# Fitting a minibinder to a DUF4313 protein

A methionine in a loop of the DUF4313 domain-containing protein from Mammaliicoccus sciuri marks the site for this 72-residue helical binder. Around it lie other hydrophobic residues, a tryptophan-bearing strand and several glutamates.

Target: MKVNYNNKTLKIDVELYLTGTTGIIAYDEDGEVYGQLTTNTVVPMLEEWITVDTNNYPSVDKALIEAGIIEQEPITYVHSGFCSYPMYSLTDEVCSIALESSE

Starting binder: QRRRFVLFFNRNPELGRRMVRIAEQIFDGVARRVGEDNPEYRRLREEYDPSDPEAFYSVLERLADLWRRGRQ

Folding the sequences together gives this model.
Amino acid sequence: MKVNYNNKTLKIDVELYLTGTTGIIAYDEDGEVYGQLTTNTVVPMLEEWITVDTNNYPSVDKALIEAGIIEQEPITYVHSGFCSYPMYSLTDEVCSIALESSE
Amino acid sequence: QRRRFVLFFNRNPELGRRMVRIAEQIFDGVARRVGEDNPEYRRLREEYDPSDPEAFYSVLERLADLWRRGRQ
Repeated sequence: MKVNYNNKTLKIDVELYLTGTTGIIAYDEDGEVYGQLTTNTVVPMLEEWITVDTNNYPSVDKALIEAGIIEQEPITYVHSGFCSYPMYSLTDEVCSIALESSE
Repeated sequence: QRRRFVLFFNRNPELGRRMVRIAEQIFDGVARRVGEDNPEYRRLREEYDPSDPEAFYSVLERLADLWRRGRQ
């Protein structure tokens, strides 16, 4: 999966961790880790619900929406410390891919 | 998923309380999309029981489904 962000094309990997948390890791074109686009501040209750780290990656949620990775409207905002993070649902296609790859 | 929920909740009560607080926020988000008077939403509120892991998980799945159906 690919996402255009900050004048770069990033390769996106969506992973379901053993803790039940779903994460999004971005890689640059050289295969180097760009960063984790999701926060670890929320314990996901369902695998399809993720919190996007818009504090470290401003507007990256908009890029993820454009790429069809998350749905257009956030369900809610999760507050942690002095930051507010939007929570989105993964698209059905991406959620299915993440569940299959977790094994 | 219910197995993972039970393991986290039993090992860390603070984590369980945080999950309940976030569930309330998700309920509020769903209400903003479908309205508090939506019959399915009210049924989910009635069935919601944070002290019962099976009910908690079942309600969350149905909230997610309601959220998706209520799009636009």

Nothing here is measured: the structures are predicted, and each effect on binding is a computed judgment of the modelled interface.

Initially, binder helices 2 and 4 cover the target's V43, M45, L46, W49 and I75, while arginines pair with its E48, E71 and E73. Every swap changes the binder, and each variant is compared with the parent, the best design up to that point.

## 1. R68I

R68, in helix 4, forms a salt bridge with the target's E48. The swap is expected to hurt badly, and no reliable bound arrangement emerges. Isoleucine cannot pair with a carboxylate, so the lost bridge probably matters.

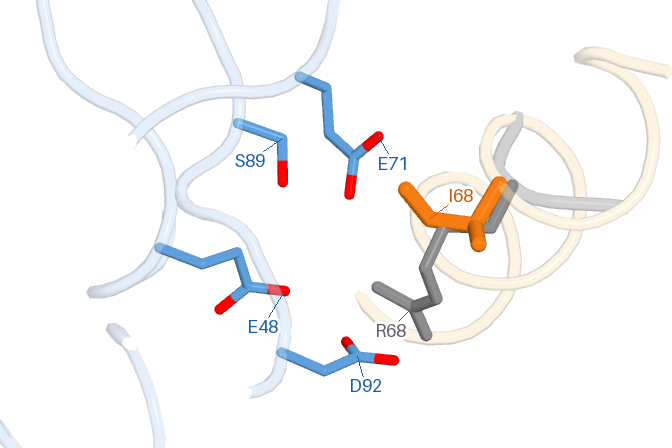
R68I near target E48, E71 and D92, with the old side chain gray, the new one orange and target residues blue. In every panel, a dashed line is a polar contact in that particular model; the text goes by what most predictions agree on, which may be fewer bonds.

## 2. Q1Y and A64G

The terminal Q1 grazes the target's E47, and A64 in helix 4 rests on its W49. A large loss of binding is expected, with no dependable placement of the binder. Glycine removes a methyl group and can loosen a helix, though the tyrosine may also contribute.

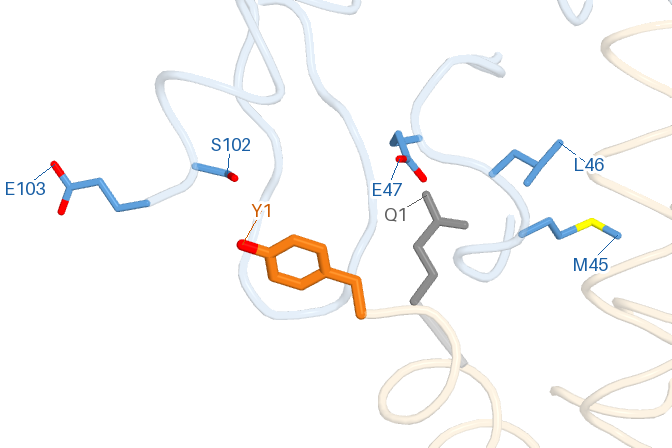
Q1Y beside target M45, L46 and E47.

## 3. M19F and L60T

M19 in helix 2 covers the target's V43 and M45, while L60 in helix 4 meets its M45, L46 and W49. Together the swaps are expected to hurt severely, leaving the docking uncertain. Either a rigid ring or a short polar side chain could spoil this hydrophobic fit.

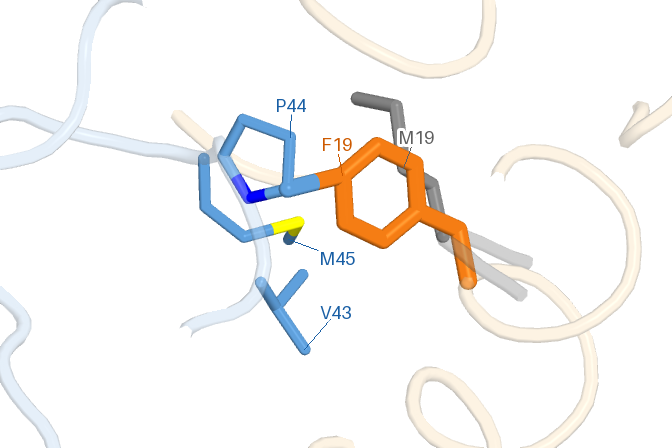
M19F with target V43, P44 and M45.

## 4. L15F, Y57V and L60A

L15 in helix 2 touches the target's V43, Y57 in helix 4 its L46, and L60 its M45, L46 and W49. This variant is expected to hurt binding. The binder shifts: F15 has no stable partner, V57 meets target M45, and A60 keeps only L46. Binder M19 and I22 also leave the methionine, suggesting that the smaller side chains let the central packing slip.

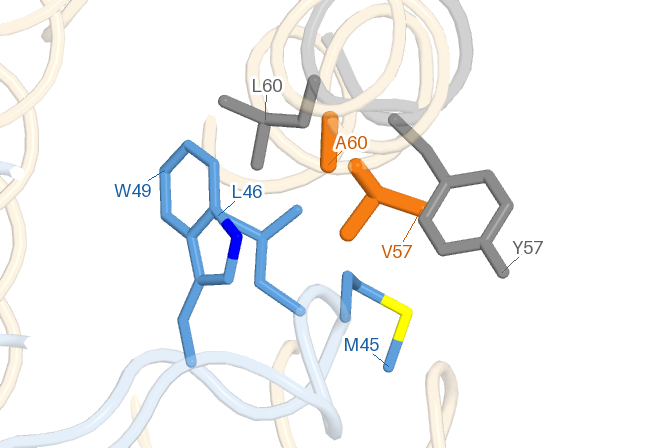
L60A and Y57V near target M45, L46 and W49.

## 5. Q25H and W67Q

Q25 in helix 2 lies against the target's T76 and hydrogen-bonds to its Y77 backbone. W67 in helix 4 spans target E73, P74 and I75. The pair is expected to hurt. H25 touches and backbone-bonds to T76, but Q67 retains only I75, and binder R32 loses its bond to that residue's backbone. Losing the broad indole ring is a plausible cause, though it is not tested alone.

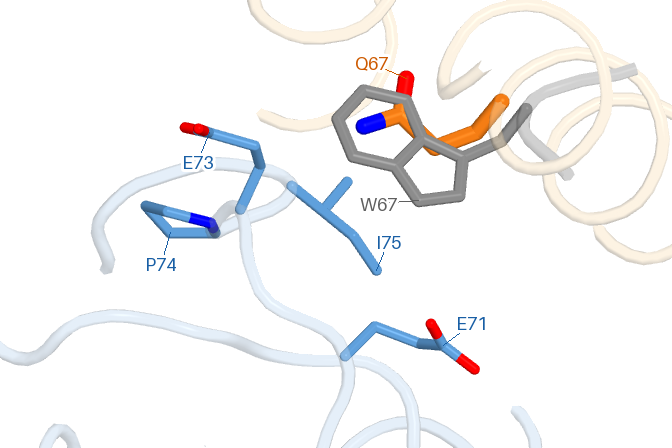
W67Q beside target E71, E73, P74 and I75.

## 6. F8Q, L15Y and E61R

F8 in helix 1 has no steady partner, L15 touches the target's V43, and E61 in helix 4 skims its L46. Little change in binding is expected, so the parent stays. Q8 remains unengaged, Y15 keeps V43, and R61 lies on L46 and bridges to target E47 and E48. Exposed salt bridges compete with water, which may explain the lack of gain.

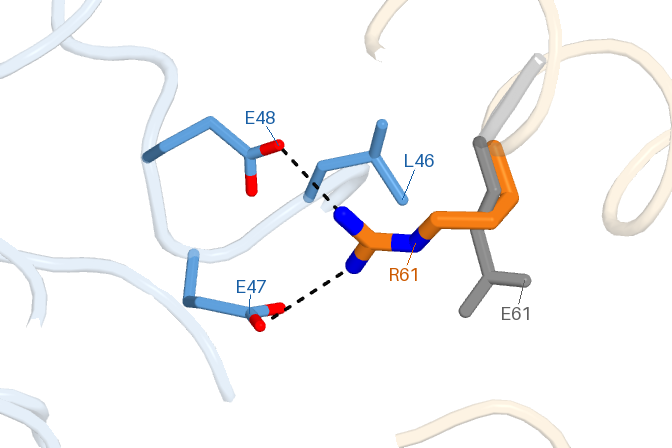
E61R with target L46, E47 and E48.

## 7. Q1S and F8Y

Q1 only brushes the target's E47, and F8 makes no lasting contact. These swaps are expected to help, and the variant becomes the parent. S1 forms a backbone hydrogen bond with E47, while Y8 settles on target T19 and P44. Engaging the binder's N-terminal end probably extends the interface, but neither swap can claim the credit alone.

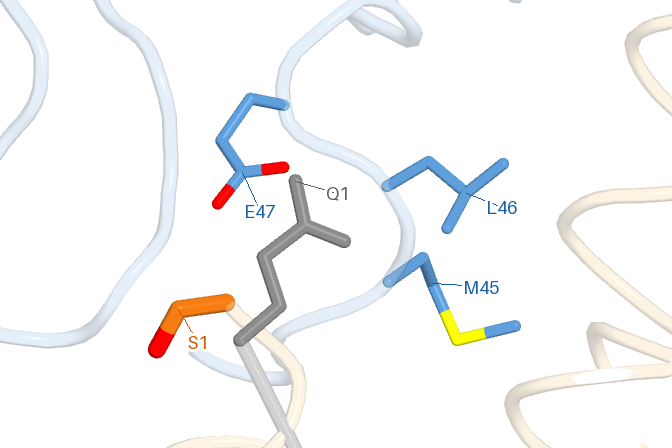
Q1S near target M45, L46 and E47.

## 8. L15Y and A23E

L15 sits on the target's V43, and A23, also in helix 2, just reaches its M45. The combination is expected to hurt greatly. The binder moves, Y15 loses steady contact, E23 grazes target P44, and binder S1 loses its hydrogen bond. Since L15Y appeared tolerable in variant 6, suspicion falls on placing a charge beside the hydrophobic loop.

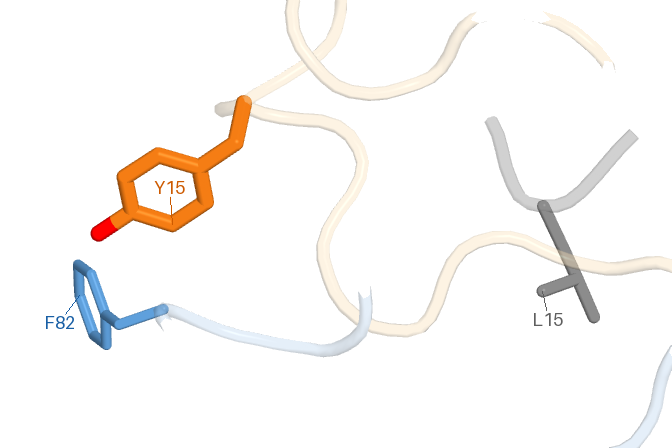
L15Y with target F82, the old binder laid onto the new pose.

## 9. R4A, R21A and I26V

R4 in helix 1 hydrogen-bonds to the target's L18 backbone. In helix 2, R21 has no regular partner and I26 contacts target W49 and M87. The trio is expected to help and is carried forward. A4 lightly touches target T19, G20 and P44, A21 stays free, and V26 meets W49 and I75. Smaller side chains may seat the helices better, although their separate effects are unknown.

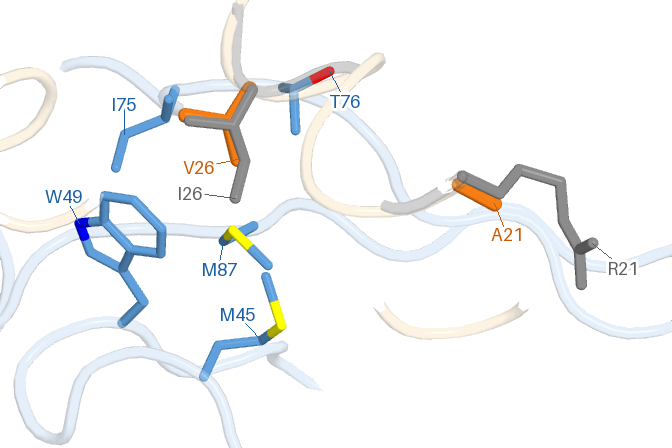
I26V and R21A with target M45, W49, I75, T76 and M87.

## 10. R33F and L60F

R33 in helix 2 pairs with the target's E73, and L60 lies among its M45, L46 and W49. These changes are expected to hurt substantially. Both phenylalanines keep those neighbors, but the salt bridge is gone and binder W67 leaves target E73 and P74. Lost charge pairing or central crowding could be responsible.

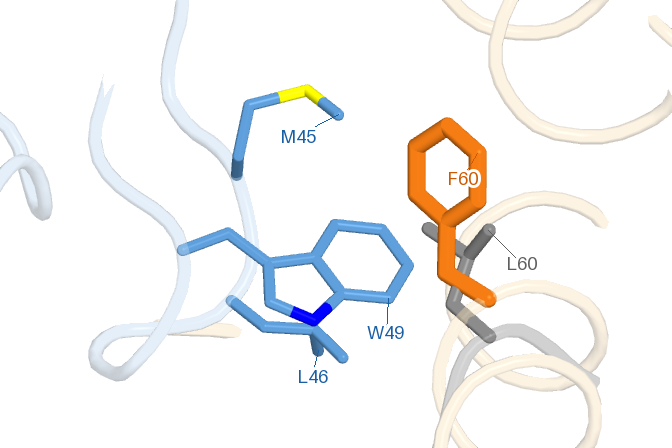
L60F among target M45, L46 and W49.

## 11. Y57W, L60F and E61K

Along helix 4, Y57 rests on the target's L46, L60 on its M45, L46 and W49, and E61 barely reaches L46. Binding is expected to suffer heavily. All the new side chains touch L46, and F60 keeps M45 but loses W49. The larger rings may fit poorly around this loop.

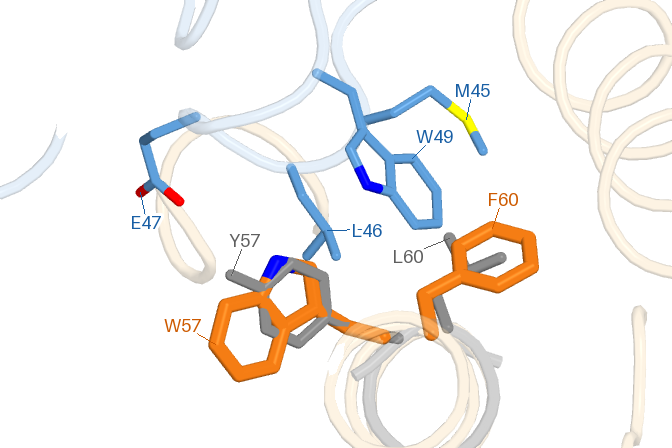
L60F and Y57W near target M45, L46, E47 and W49.

## 12. Q25G

In the parent, Q25 lies against the target's T76 and shares a backbone hydrogen bond with it. The swap is expected to help, giving a new parent. G25 keeps the bond, and binder I22 gains contact with target M87. Although glycine usually destabilizes helices, removing the side chain here may let helix 2 sit closer to the strand.

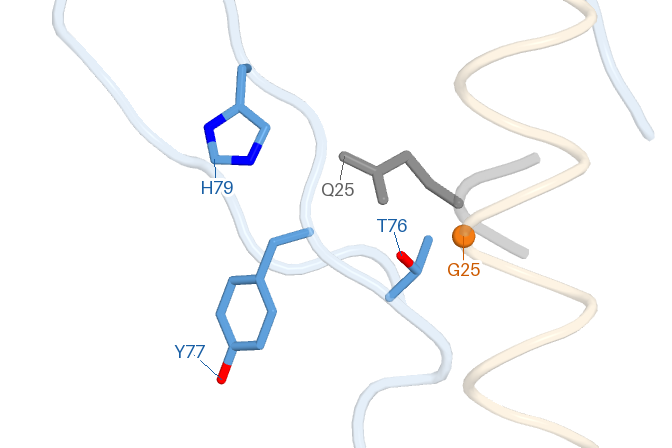
Q25G beside target T76, Y77 and H79.

## 13. L15N and I22T

L15 contacts the target's V43, and I22 in helix 2 reaches its M45, V78 and M87. The swaps are expected to make little difference and are not kept. N15 only skims V43, and T22 holds M45 and M87 but not V78. Binder R18 gains a hydrogen bond to the target's T41 backbone, perhaps offsetting the thinner packing.

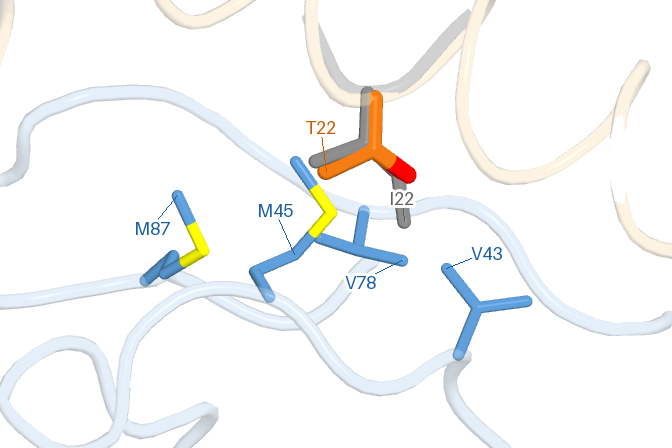
I22T with target V43, M45, V78 and M87.

## 14. M19F and Y57V

M19 now spans the target's V43, P44 and M45, and Y57 covers its L46. This pairing is expected to hurt sharply. F19 loses P44, V57 has no steady contact, and binder A4, F5 and R18 lose packing on the same loop. Flexible methionine may follow the loop better than a ring, or valine may simply be too short.

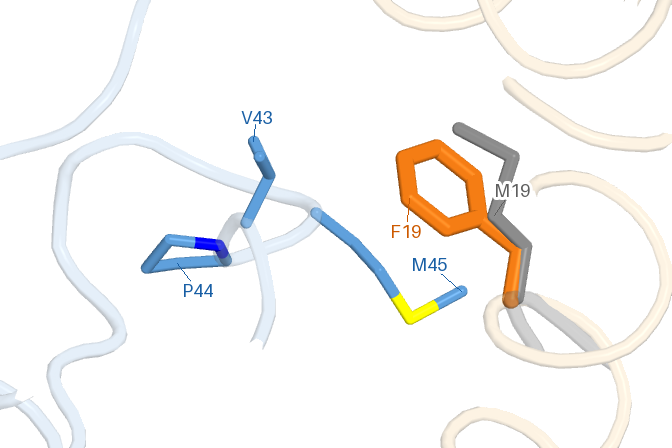
M19F against target V43, P44 and M45.

## 15. E36A

E36, in a binder loop, has no consistent target contact. No real effect on binding is expected, and the parent stands. A36 is equally unengaged, as suits a position away from the interface.

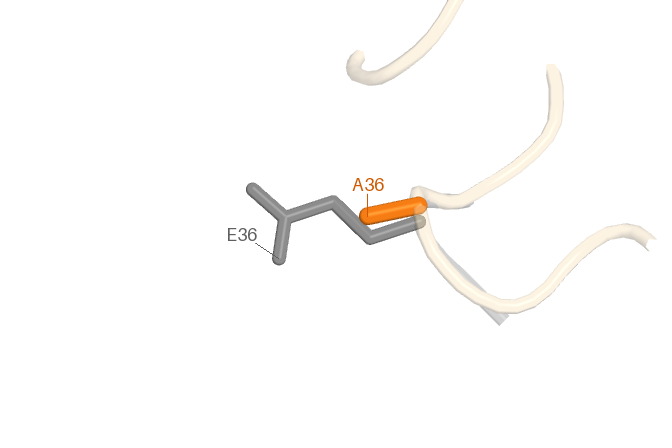
E36A, with no target residue close enough to draw.

## 16. Y8F

Y8 now lies on the target's V42 and P44. Binding is expected to stay about level, so tyrosine remains. F8 keeps the same contacts, suggesting that the hydroxyl is dispensable in this parent.

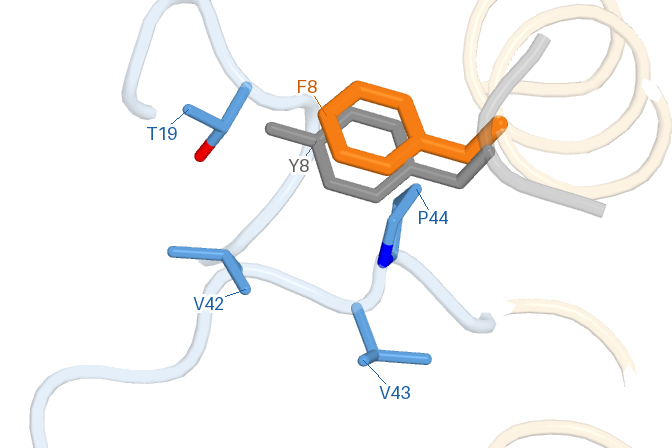
Y8F near target T19, V42, V43 and P44.

## 17. Y8K

The parent's Y8 again starts against target V42 and P44. Lysine here is expected to hurt. K8 finds no stable partner, and binder A4 and F5 lose target P44 and M45, respectively. New contacts, including a bridge from binder R2 to target E47, apparently cannot replace the ring's packing once helix 1 is engaged.

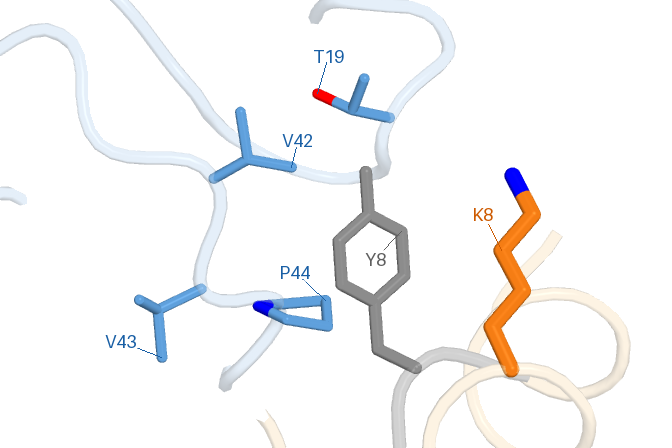
Y8K near target T19, V42, V43 and P44.

## What this target wants

The best design is variant 12, which carries Q1S, R4A, F8Y, R21A, Q25G and I26V. Its interface is confidently modelled, and it is predicted to bind far better than the start.

Final binder: SRRAFVLYFNRNPELGRRMVAIAEGVFDGVARRVGEDNPEYRRLREEYDPSDPEAFYSVLERLADLWRRGRQ

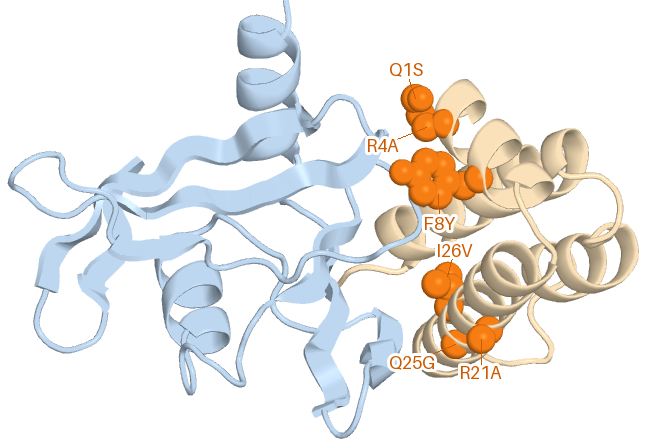
The final complex, with the target pale blue, the binder pale orange and side chains that differ from the start as orange spheres.

The predictions favor a hydrophobic cover over the target's V42 to L46 loop and W49, supplied by binder F5, M19, I22, V26, Y57, L60 and A64, with an aromatic ring at position 8. Every variant replacing M19, Y57 or L60 is expected to hurt, although each includes other swaps. Binder position 15 appears more forgiving, and position 36 indifferent.

Beside the target's strand, the predictions favor glycine at binder position 25, with W67 covering target E73 to I75. At the acidic rim they favor keeping arginines, most clearly R68 against target E48, while binder R33 and R71 pair with target E71, E73 and D92.

They argue against a hydrophobic replacement for R68 and against lysine at binder position 8. More tentatively, they discourage resizing L60, a ring at position 19, glycine at 64 and a negative charge at 23.